A nanobody against an ArsR family transcriptional regulator

Target sequence, an ArsR family transcriptional regulator or one domain of it: MVEREESESDLNAIFGALANPTRRALVEQLAGGPESVGDLAEPHDMSLAAVSKHLQVLEDAGLISVEKDGRVRRCHLDAAPLSDAFGWLTRYRVFWEDRFDALEDHLEKDGQ

Starting nanobody (VHH) sequence: EVQLVESGGGLVQAGGSLRLSCVASGITISSSKMAWYRQPPGNERDWVATIKGDKTDYADSVKGRFTVSRDNAKNTLYLQMNSLEPEDTATYYCWDQKYWIWGQGTLVTVSS

Predicted structure:
Amino acid sequence: MVEREESESDLNAIFGALANPTRRALVEQLAGGPESVGDLAEPHDMSLAAVSKHLQVLEDAGLISVEKDGRVRRCHLDAAPLSDAFGWLTRYRVFWEDRFDALEDHLEKDGQ
Amino acid sequence: EVQLVESGGGLVQAGGSLRLSCVASGITISSSKMAWYRQPPGNERDWVATIKGDKTDYADSVKGRFTVSRDNAKNTLYLQMNSLEPEDTATYYCWDQKYWIWGQGTLVTVSS
Repeated sequence: MVEREESESDLNAIFGALANPTRRALVEQLAGGPESVGDLAEPHDMSLAAVSKHLQVLEDAGLISVEKDGRVRRCHLDAAPLSDAFGWLTRYRVFWEDRFDALEDHLEKDGQ
Repeated sequence: EVQLVESGGGLVQAGGSLRLSCVASGITISSSKMAWYRQPPGNERDWVATIKGDKTDYADSVKGRFTVSRDNAKNTLYLQMNSLEPEDTATYYCWDQKYWIWGQGTLVTVSS
């Protein structure tokens, strides 16, 4: 039931926005505080227009917000939607927790 | 063991000052982008200040009152907090981007 919490379109937007290495890098940059579009673009070898398109995808997914600071636009991380993606992912933790148990068993047999 | 440990929090009267320390162990913080965040009681974690190299940036609410600095020889990040206000009451956390780790936090309470 797509509908008991959030729509599937919300998760599609979040995962779609993160399915790009440039957009993941932009989110990571904003984890250290707000930055202007110009500053965000600096480490990326692409035009300001190209970076702005990536930022629009992130904004549409709700992962960033943009405020005007005079003639400059500053981007802020909004991490709240990430909790939905995290919630979806953590349902599957049970399928890989055994890897740590298997490694632990191997180490215990080392004493022979 | 890799960790950040904050200290220097406490109870202070409005208008007072505190200096917070964040000591890193198991990692080297030189050249890392590091940040201070704070979480007021019952609220979300808010960005306060960032340092990368010799560049610093601050949230509008603390600009002019707070100063972030780093001593690479001591592997320690500092936050000097002056002219404290009751609204500055929060648990303060340091964060390192390179290793993506958080400290445990140190509580600052500003009484009127």

Residues are numbered sequentially along each chain, not by an antibody scheme. The site comprises target residues E28 to G32 at the end of a helix, the loop G33, P34 and E35, and nearby D39 (helix) and R74 (strand). All structures and binding outcomes here are computed predictions, with no affinity measurements behind them.

In the starting nanobody, K33 in CDR1 forms a salt bridge with target E35, hydrogen bonds to the Q29 backbone and rests against G32. Framework Y37 bonds to the backbone of target A31, while framework W47 bonds to that of G32 and covers G33 and P34. In CDR2, T50 also bonds to the target G32 backbone, and D57 pairs with target R74. In CDR3, W95 lies against target A31 and G32, Q97 bonds to the E28 backbone, and W100 covers E28 and A31. Each mutant is made from the best design so far and compared with it.

(1) K33->T/Q97->I is predicted to diminish binding. The mutant has no reliable docked structure, so its contacts are unknown. Threonine lacks the charge that pairs K33 with target E35, and isoleucine has no polar side chain to offer the target E28 backbone. Either loss could matter, and the starting design is kept.

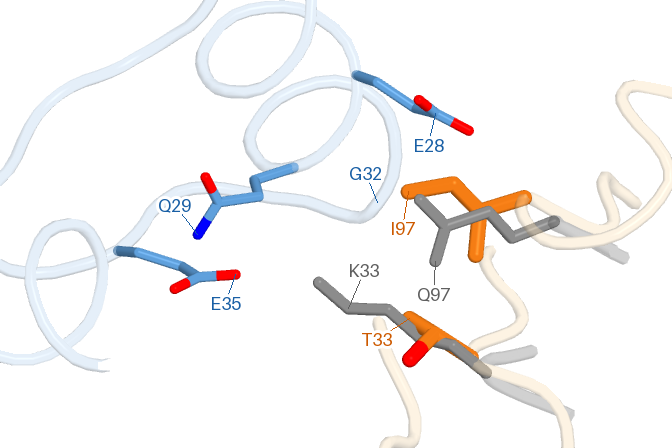
K33->T/Q97->I beside target E28, Q29, G32 and E35, with old side chains gray, new ones orange and target residues blue. Dashes in these pictures mark polar contacts in a single prediction; the text goes by what most predictions agree on, which may be fewer bonds.

(2) With K33->T/W95->F/W100->N, predicted affinity rises. F95 covers target A31 and G32 as the tryptophan did, and binder Q97 now leans on G32. Other contacts disappear: T33 keeps only the packing against target G32, N100 makes no lasting contact, and W47 loses its hydrogen bond. The smaller ring at 95 may sit better on the helix end, but the contacts do not explain the net gain. All three swaps are carried forward.

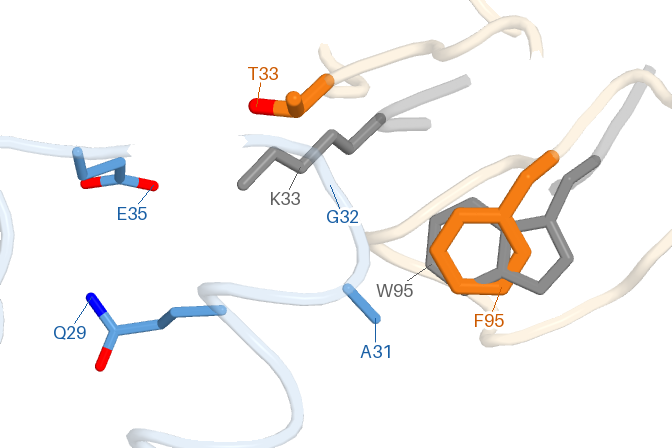
K33->T/W95->F with target Q29, A31, G32 and E35.

(3) T50->Q/F95->V/Q97->S is expected to hurt badly, and no convincing complex emerges. Glutamine is longer than the threonine that bonds to target G32, valine removes the ring over A31 and G32, and serine may be too short to reach the E28 backbone. All three swaps disturb the grip on the helix end, and none is kept.

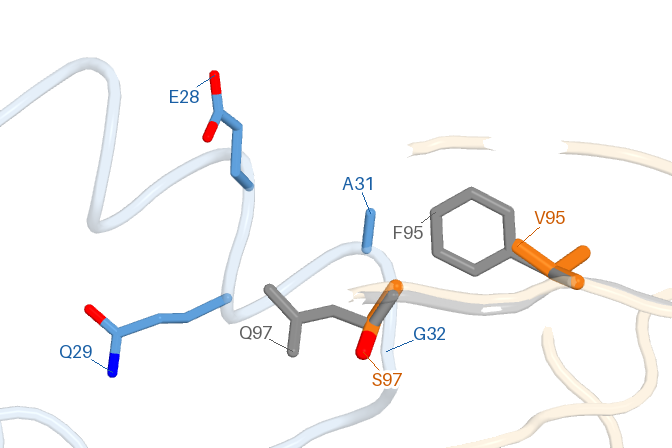
Q97->S/F95->V laid onto the earlier design's pose, with target E28, Q29, A31 and G32.

(4) Predicted affinity falls sharply for A35->L/K52->S/F95->S, which cannot be placed on the target with confidence. Binder A35 in CDR1 and K52 in CDR2 only graze target G32 and E35, respectively. Leucine may crowd the first spot, while the serines remove a positive charge near target E35 and the aromatic cover at binder position 95. The mutant is dropped.

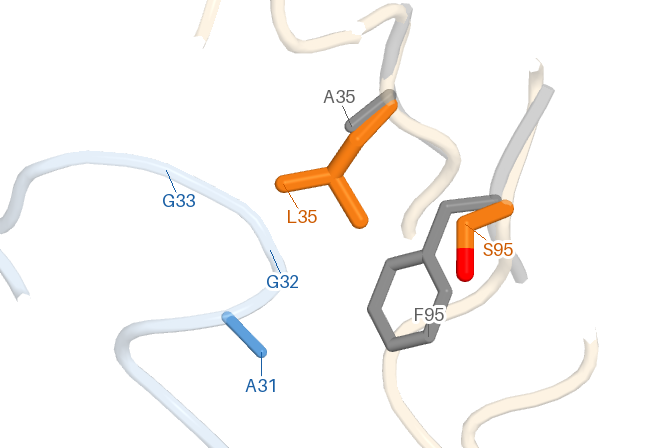
A35->L/F95->S superimposed on the earlier design's pose, with target A31, G32 and G33.

(5) A35->G/D57->Q/F95->W is predicted to diminish binding greatly, again leaving the docking uncertain. Glutamine lacks the charge that pairs D57 with target R74, glycine may loosen the nanobody near target G32, and tryptophan puts a larger ring against the helix. Their effects cannot be separated, and the best design so far stands.

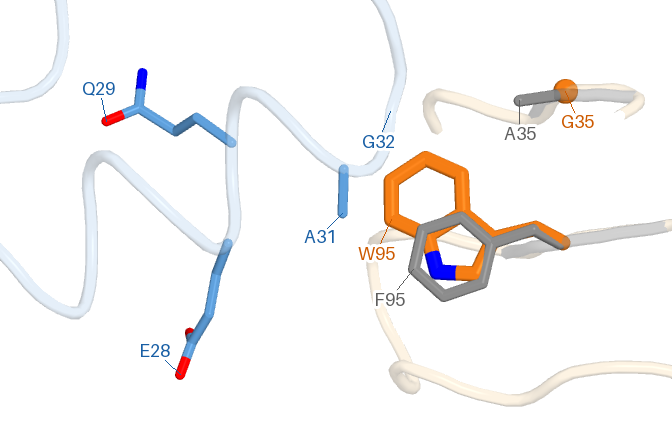
F95->W/A35->G placed in the earlier design's pose, with target E28, Q29, A31 and G32.

(6) For F95->W/N100->F, predicted affinity drops steeply and no dependable binding mode is found. Both swaps add aromatic bulk to CDR3, near target A31. The starting design accommodates W95, so any penalty for that residue probably depends on its neighbors, which here include T33 and F100. Neither swap is retained.

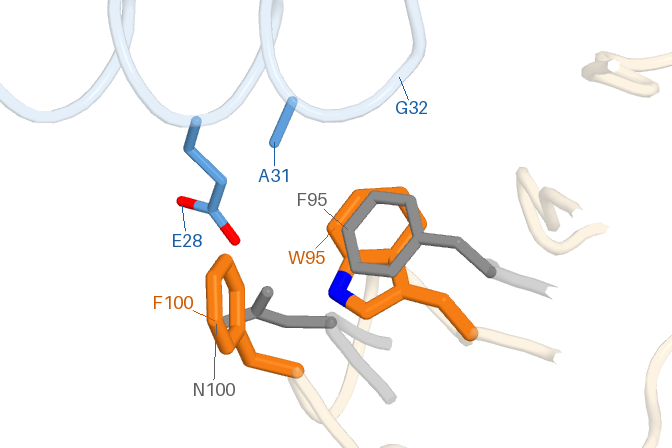
F95->W/N100->F near target E28, A31 and G32.

(7) T33->V/A35->G/T50->I is expected to hurt severely. All three binder positions face target G32, and the mutant has no trustworthy pose. Replacing the threonines with hydrocarbon side chains removes their hydroxyls, including the one at 50 that presumably bonds to the target backbone. An exposed backbone group is likely to be poorly served by a nonpolar neighbor. The swaps are discarded.

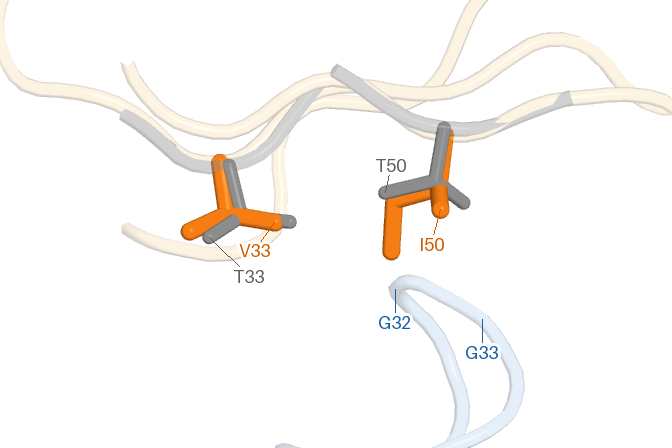
T50->I/T33->V overlaid on the earlier design's pose, with target G32 and G33.

(8) K52->R/N100->W is predicted to boost binding. Where K52 only brushes target E35, R52 lies against it and forms a salt bridge, plausibly helped by the reach and breadth of its guanidinium group. W100 restores the cover over target E28 and A31 that asparagine does not provide. Both swaps add contacts, so neither takes sole credit, and both enter the best design so far.

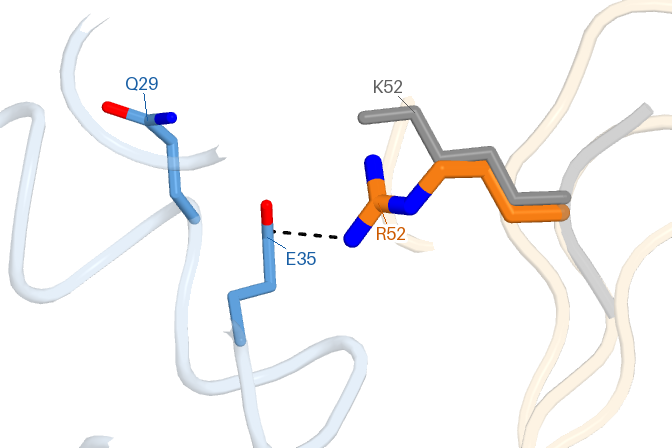
K52->R with target Q29 and E35.

(9) Predicted affinity falls a long way with R52->Y/W100->T, and the complex is no longer modelled with confidence. Tyrosine cannot form a salt bridge with target E35, and threonine is probably too small to span target E28 and A31. The same two positions have just gained those contacts, and R52 and W100 stay.

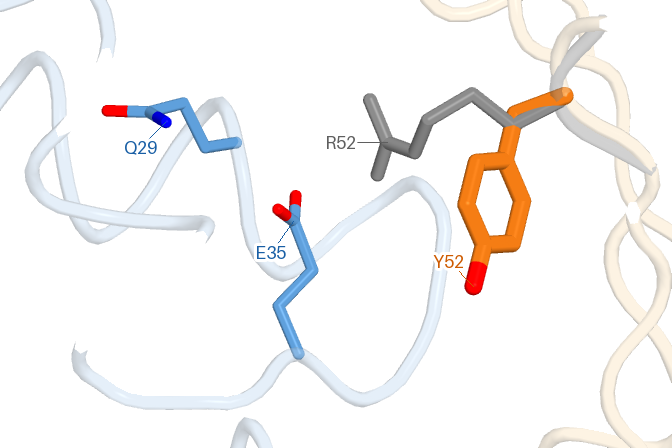
R52->Y set onto the earlier design's pose, with target Q29 and E35.

(10) T33->I/A35->M is expected to hurt considerably. No reliable placement is found for this mutant, which enlarges two CDR1 side chains facing target G32. Glycine has no side chain and lets the nanobody approach closely, so extra bulk may hold the surfaces apart. The mutant is set aside.

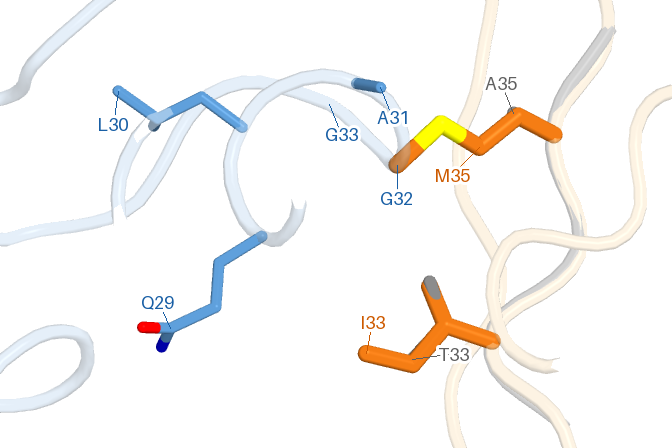
T33->I/A35->M laid onto the earlier design's pose, with target Q29, L30, A31, G32 and G33.

(11) A35->P/T50->S/D57->N leaves predicted affinity about unchanged. S50 keeps the hydrogen bond to the target G32 backbone, suggesting that a small hydroxyl side chain suffices there. Binder P35 presses on G32 more closely than alanine does, while N57 gives up the salt bridge and only skims target P34 and R74. The gain and loss may cancel, and the best design so far is unchanged.

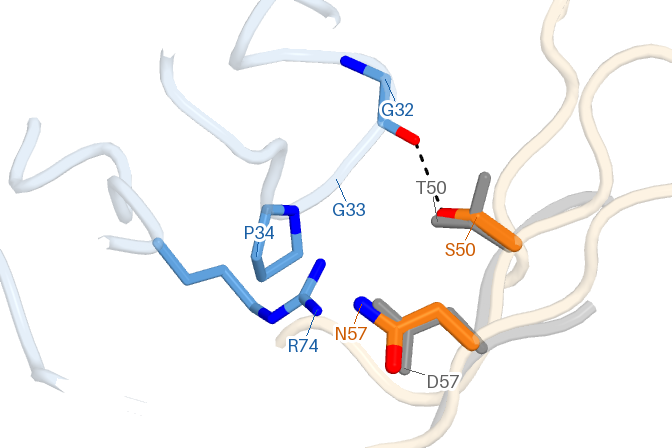
T50->S/D57->N with target G32, G33, P34 and R74.

(12) With T33->I/D57->G, predicted affinity falls markedly. I33 contacts target G32 much as threonine does, but G57 loses the salt bridge to R74 and makes no steady contact. Binder A35 and T50 settle against target G32, and R52 picks up a salt bridge with target E42, apparently without compensating. The vacancy at 57 is a plausible cause, although the isoleucine may contribute. Neither swap is kept.

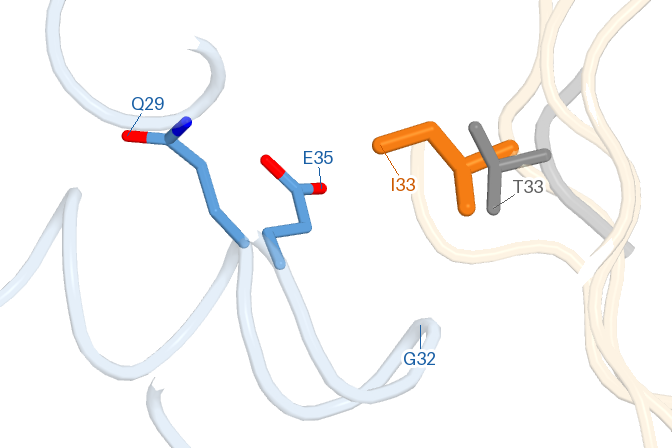
T33->I beside target Q29, G32 and E35.

(13) T33->K/Q97->N is expected to help. The restored lysine forms a salt bridge with target E35, bonds to the backbones of Q29 and G33, and lies along G32, G33 and E35. Its long, amine-tipped chain appears well matched to this acidic loop and its exposed backbone. N97 preserves the glutamine's bond to target E28 and its contact with G32, while binder A35 and F95 gain packing against G32. The lysine accounts for the most visible change, but it is not tested alone. This mutant becomes the best design so far.

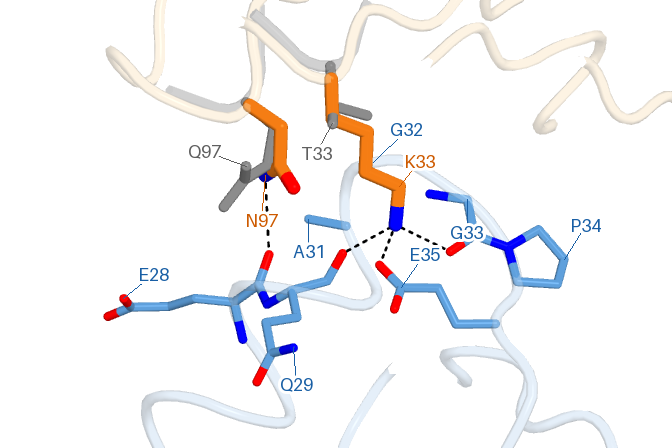
T33->K/Q97->N with target E28, Q29, A31, G32, G33, P34 and E35.

(14) K33->L/T50->H is predicted to diminish binding substantially. L33 still touches target G32 but loses the salt bridge to E35 and the backbone bonds to Q29 and G33. H50 maintains the bond to target G32 and adds contact with G33, and binder W47 regains its bond to G32. These additions seem unable to replace the lysine's polar network, so K33 and T50 remain.

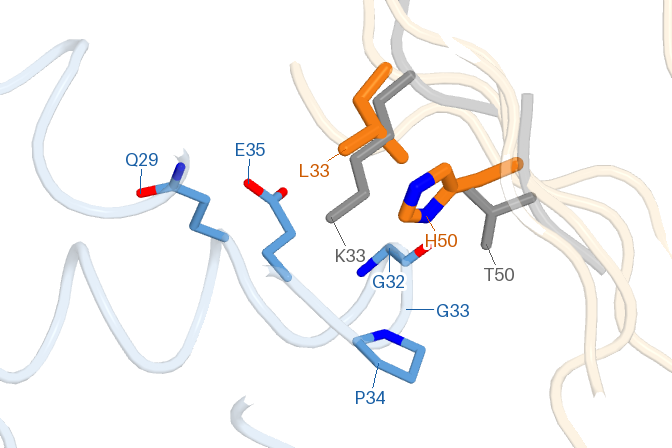
K33->L/T50->H with target Q29, G32, G33, P34 and E35.

(15) Predicted affinity falls with K33->P/T50->S/D57->P. Neither proline holds a steady contact, so the salt bridges from these positions to target E35 and R74 vanish, along with the lysine's backbone bonds. Binder F95 loses packing on target G32, although R52 moves against E35. S50 again preserves the bond to target G32, which makes the prolines the likelier cause. The mutant is not adopted.

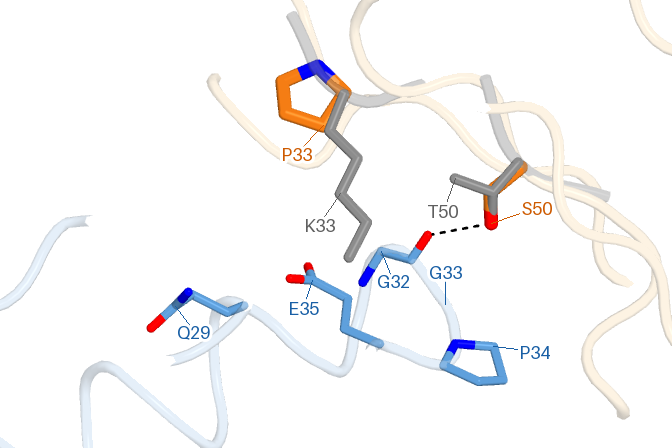
K33->P/T50->S with target Q29, G32, G33, P34 and E35.

(16) T50->D/F95->L is expected to hurt greatly and yields no credible docked structure. Aspartate brings a negative charge to the target G32 backbone and, unlike threonine, normally cannot donate a hydrogen bond. Leucine remains hydrophobic but lacks the flat face that F95 presents to target A31 and G32. Either could be responsible, and both are rejected.

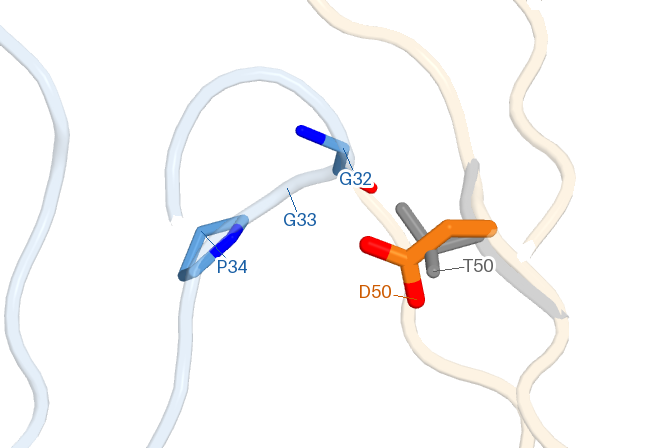
T50->D superimposed on the earlier design's pose, with target G32, G33 and P34.

(17) For T50->V/D57->G, predicted affinity falls heavily. Valine is close to threonine in shape and rests on target G32, but the hydrogen bond is gone, which points to the hydroxyl as its source. G57 again leaves target R74 without its salt bridge. CDR2 thus loses polar anchors on both sides of target P34, and the best design so far is retained.

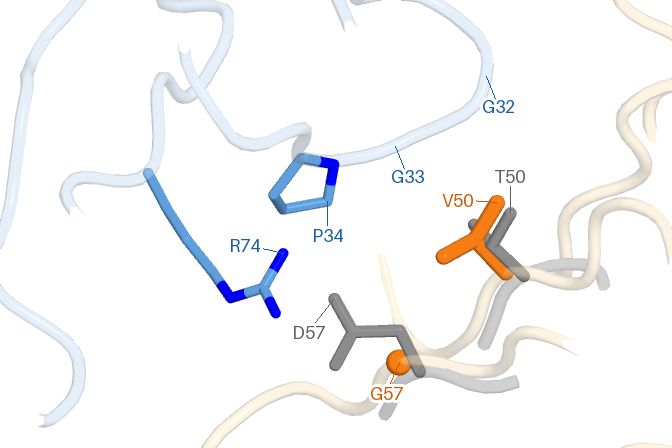
T50->V/D57->G with target G32, G33, P34 and R74.

(18) R52->E/D57->N is predicted to diminish binding. E52 makes no lasting contact and probably repels target E35, the arginine's former partner. N57 sits only at the edge of target P34 and R74. Binder K33 also loses its hold on target G33 and its packing against E35, so the disturbance seems to spread along the loop. Neither swap goes forward.

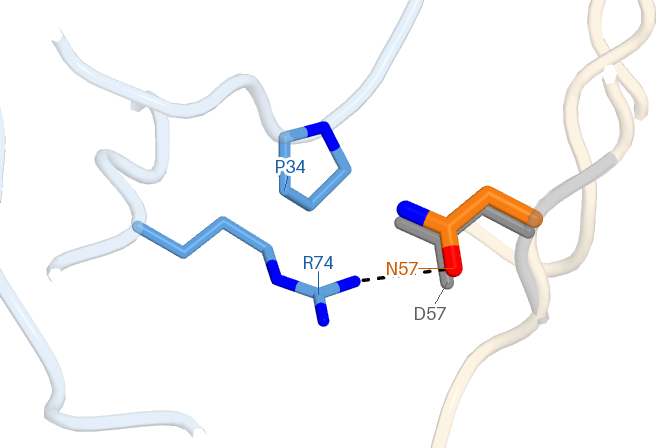
D57->N beside target P34 and R74.

(19) D57->N/N97->Q is expected to hurt. Q97 keeps the bond to the target E28 backbone and touches E28 and Q29 as well as G32, whereas N57 again forfeits the salt bridge to R74. The lost charge is the more evident explanation. However, N57 is tolerated alongside P35 and S50 in mutant 11, so its cost may depend on context, or the longer glutamine may share the blame. The mutant is dropped.

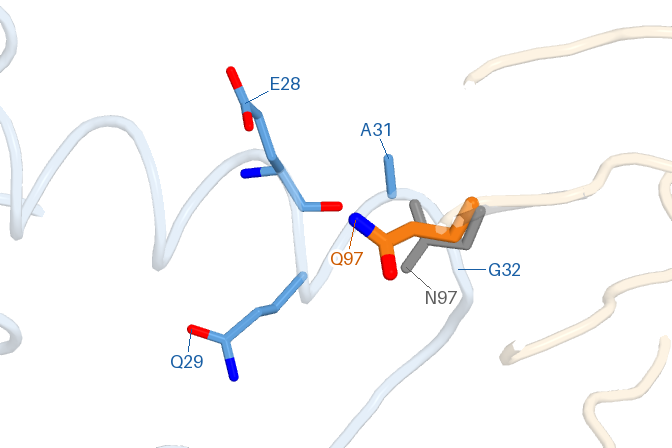
N97->Q with target E28, Q29, A31 and G32.

The best design overall is mutant 13, which differs from the start by K52->R/W95->F/Q97->N. Its predicted affinity is far higher than that of the starting design, and its modelled interface is moderately confident.

Final sequence: EVQLVESGGGLVQAGGSLRLSCVASGITISSSKMAWYRQPPGNERDWVATIRGDKTDYADSVKGRFTVSRDNAKNTLYLQMNSLEPEDTATYYCFDNKYWIWGQGTLVTVSS

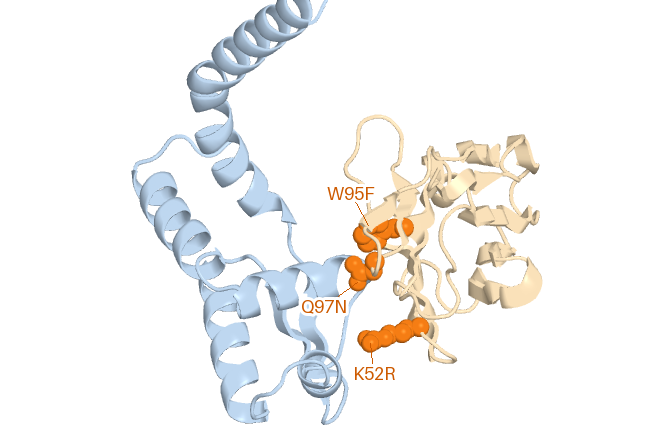
The whole final complex, with the target pale blue, the nanobody pale orange and the side chains that differ from the start as orange spheres.

The predictions favor a binder that fits closely around target A31 and G32 and supplies partners for the exposed backbone. On the nanobody, that means a flat ring at 95, preferably phenylalanine, tryptophan at 100 over target E28 and A31, and a compact residue such as alanine or proline at 35. Backbone hydrogen bonds come from Y37, a small hydroxyl side chain at 50 and an amide at 97, while W47 covers target G33 and P34.

Around this core, the predictions favor complementary charges: binder K33 and R52 toward target E35, D57 toward R74, and the unaltered K55 toward D39. They disfavor nonpolar residues at 33, nonpolar or acidic ones at 50, bulk at 35, nonaromatic residues at 95, an acid at 52 and glycine at 57. Every mutant carries several swaps, so these preferences are inferred from combinations and are not isolated effects.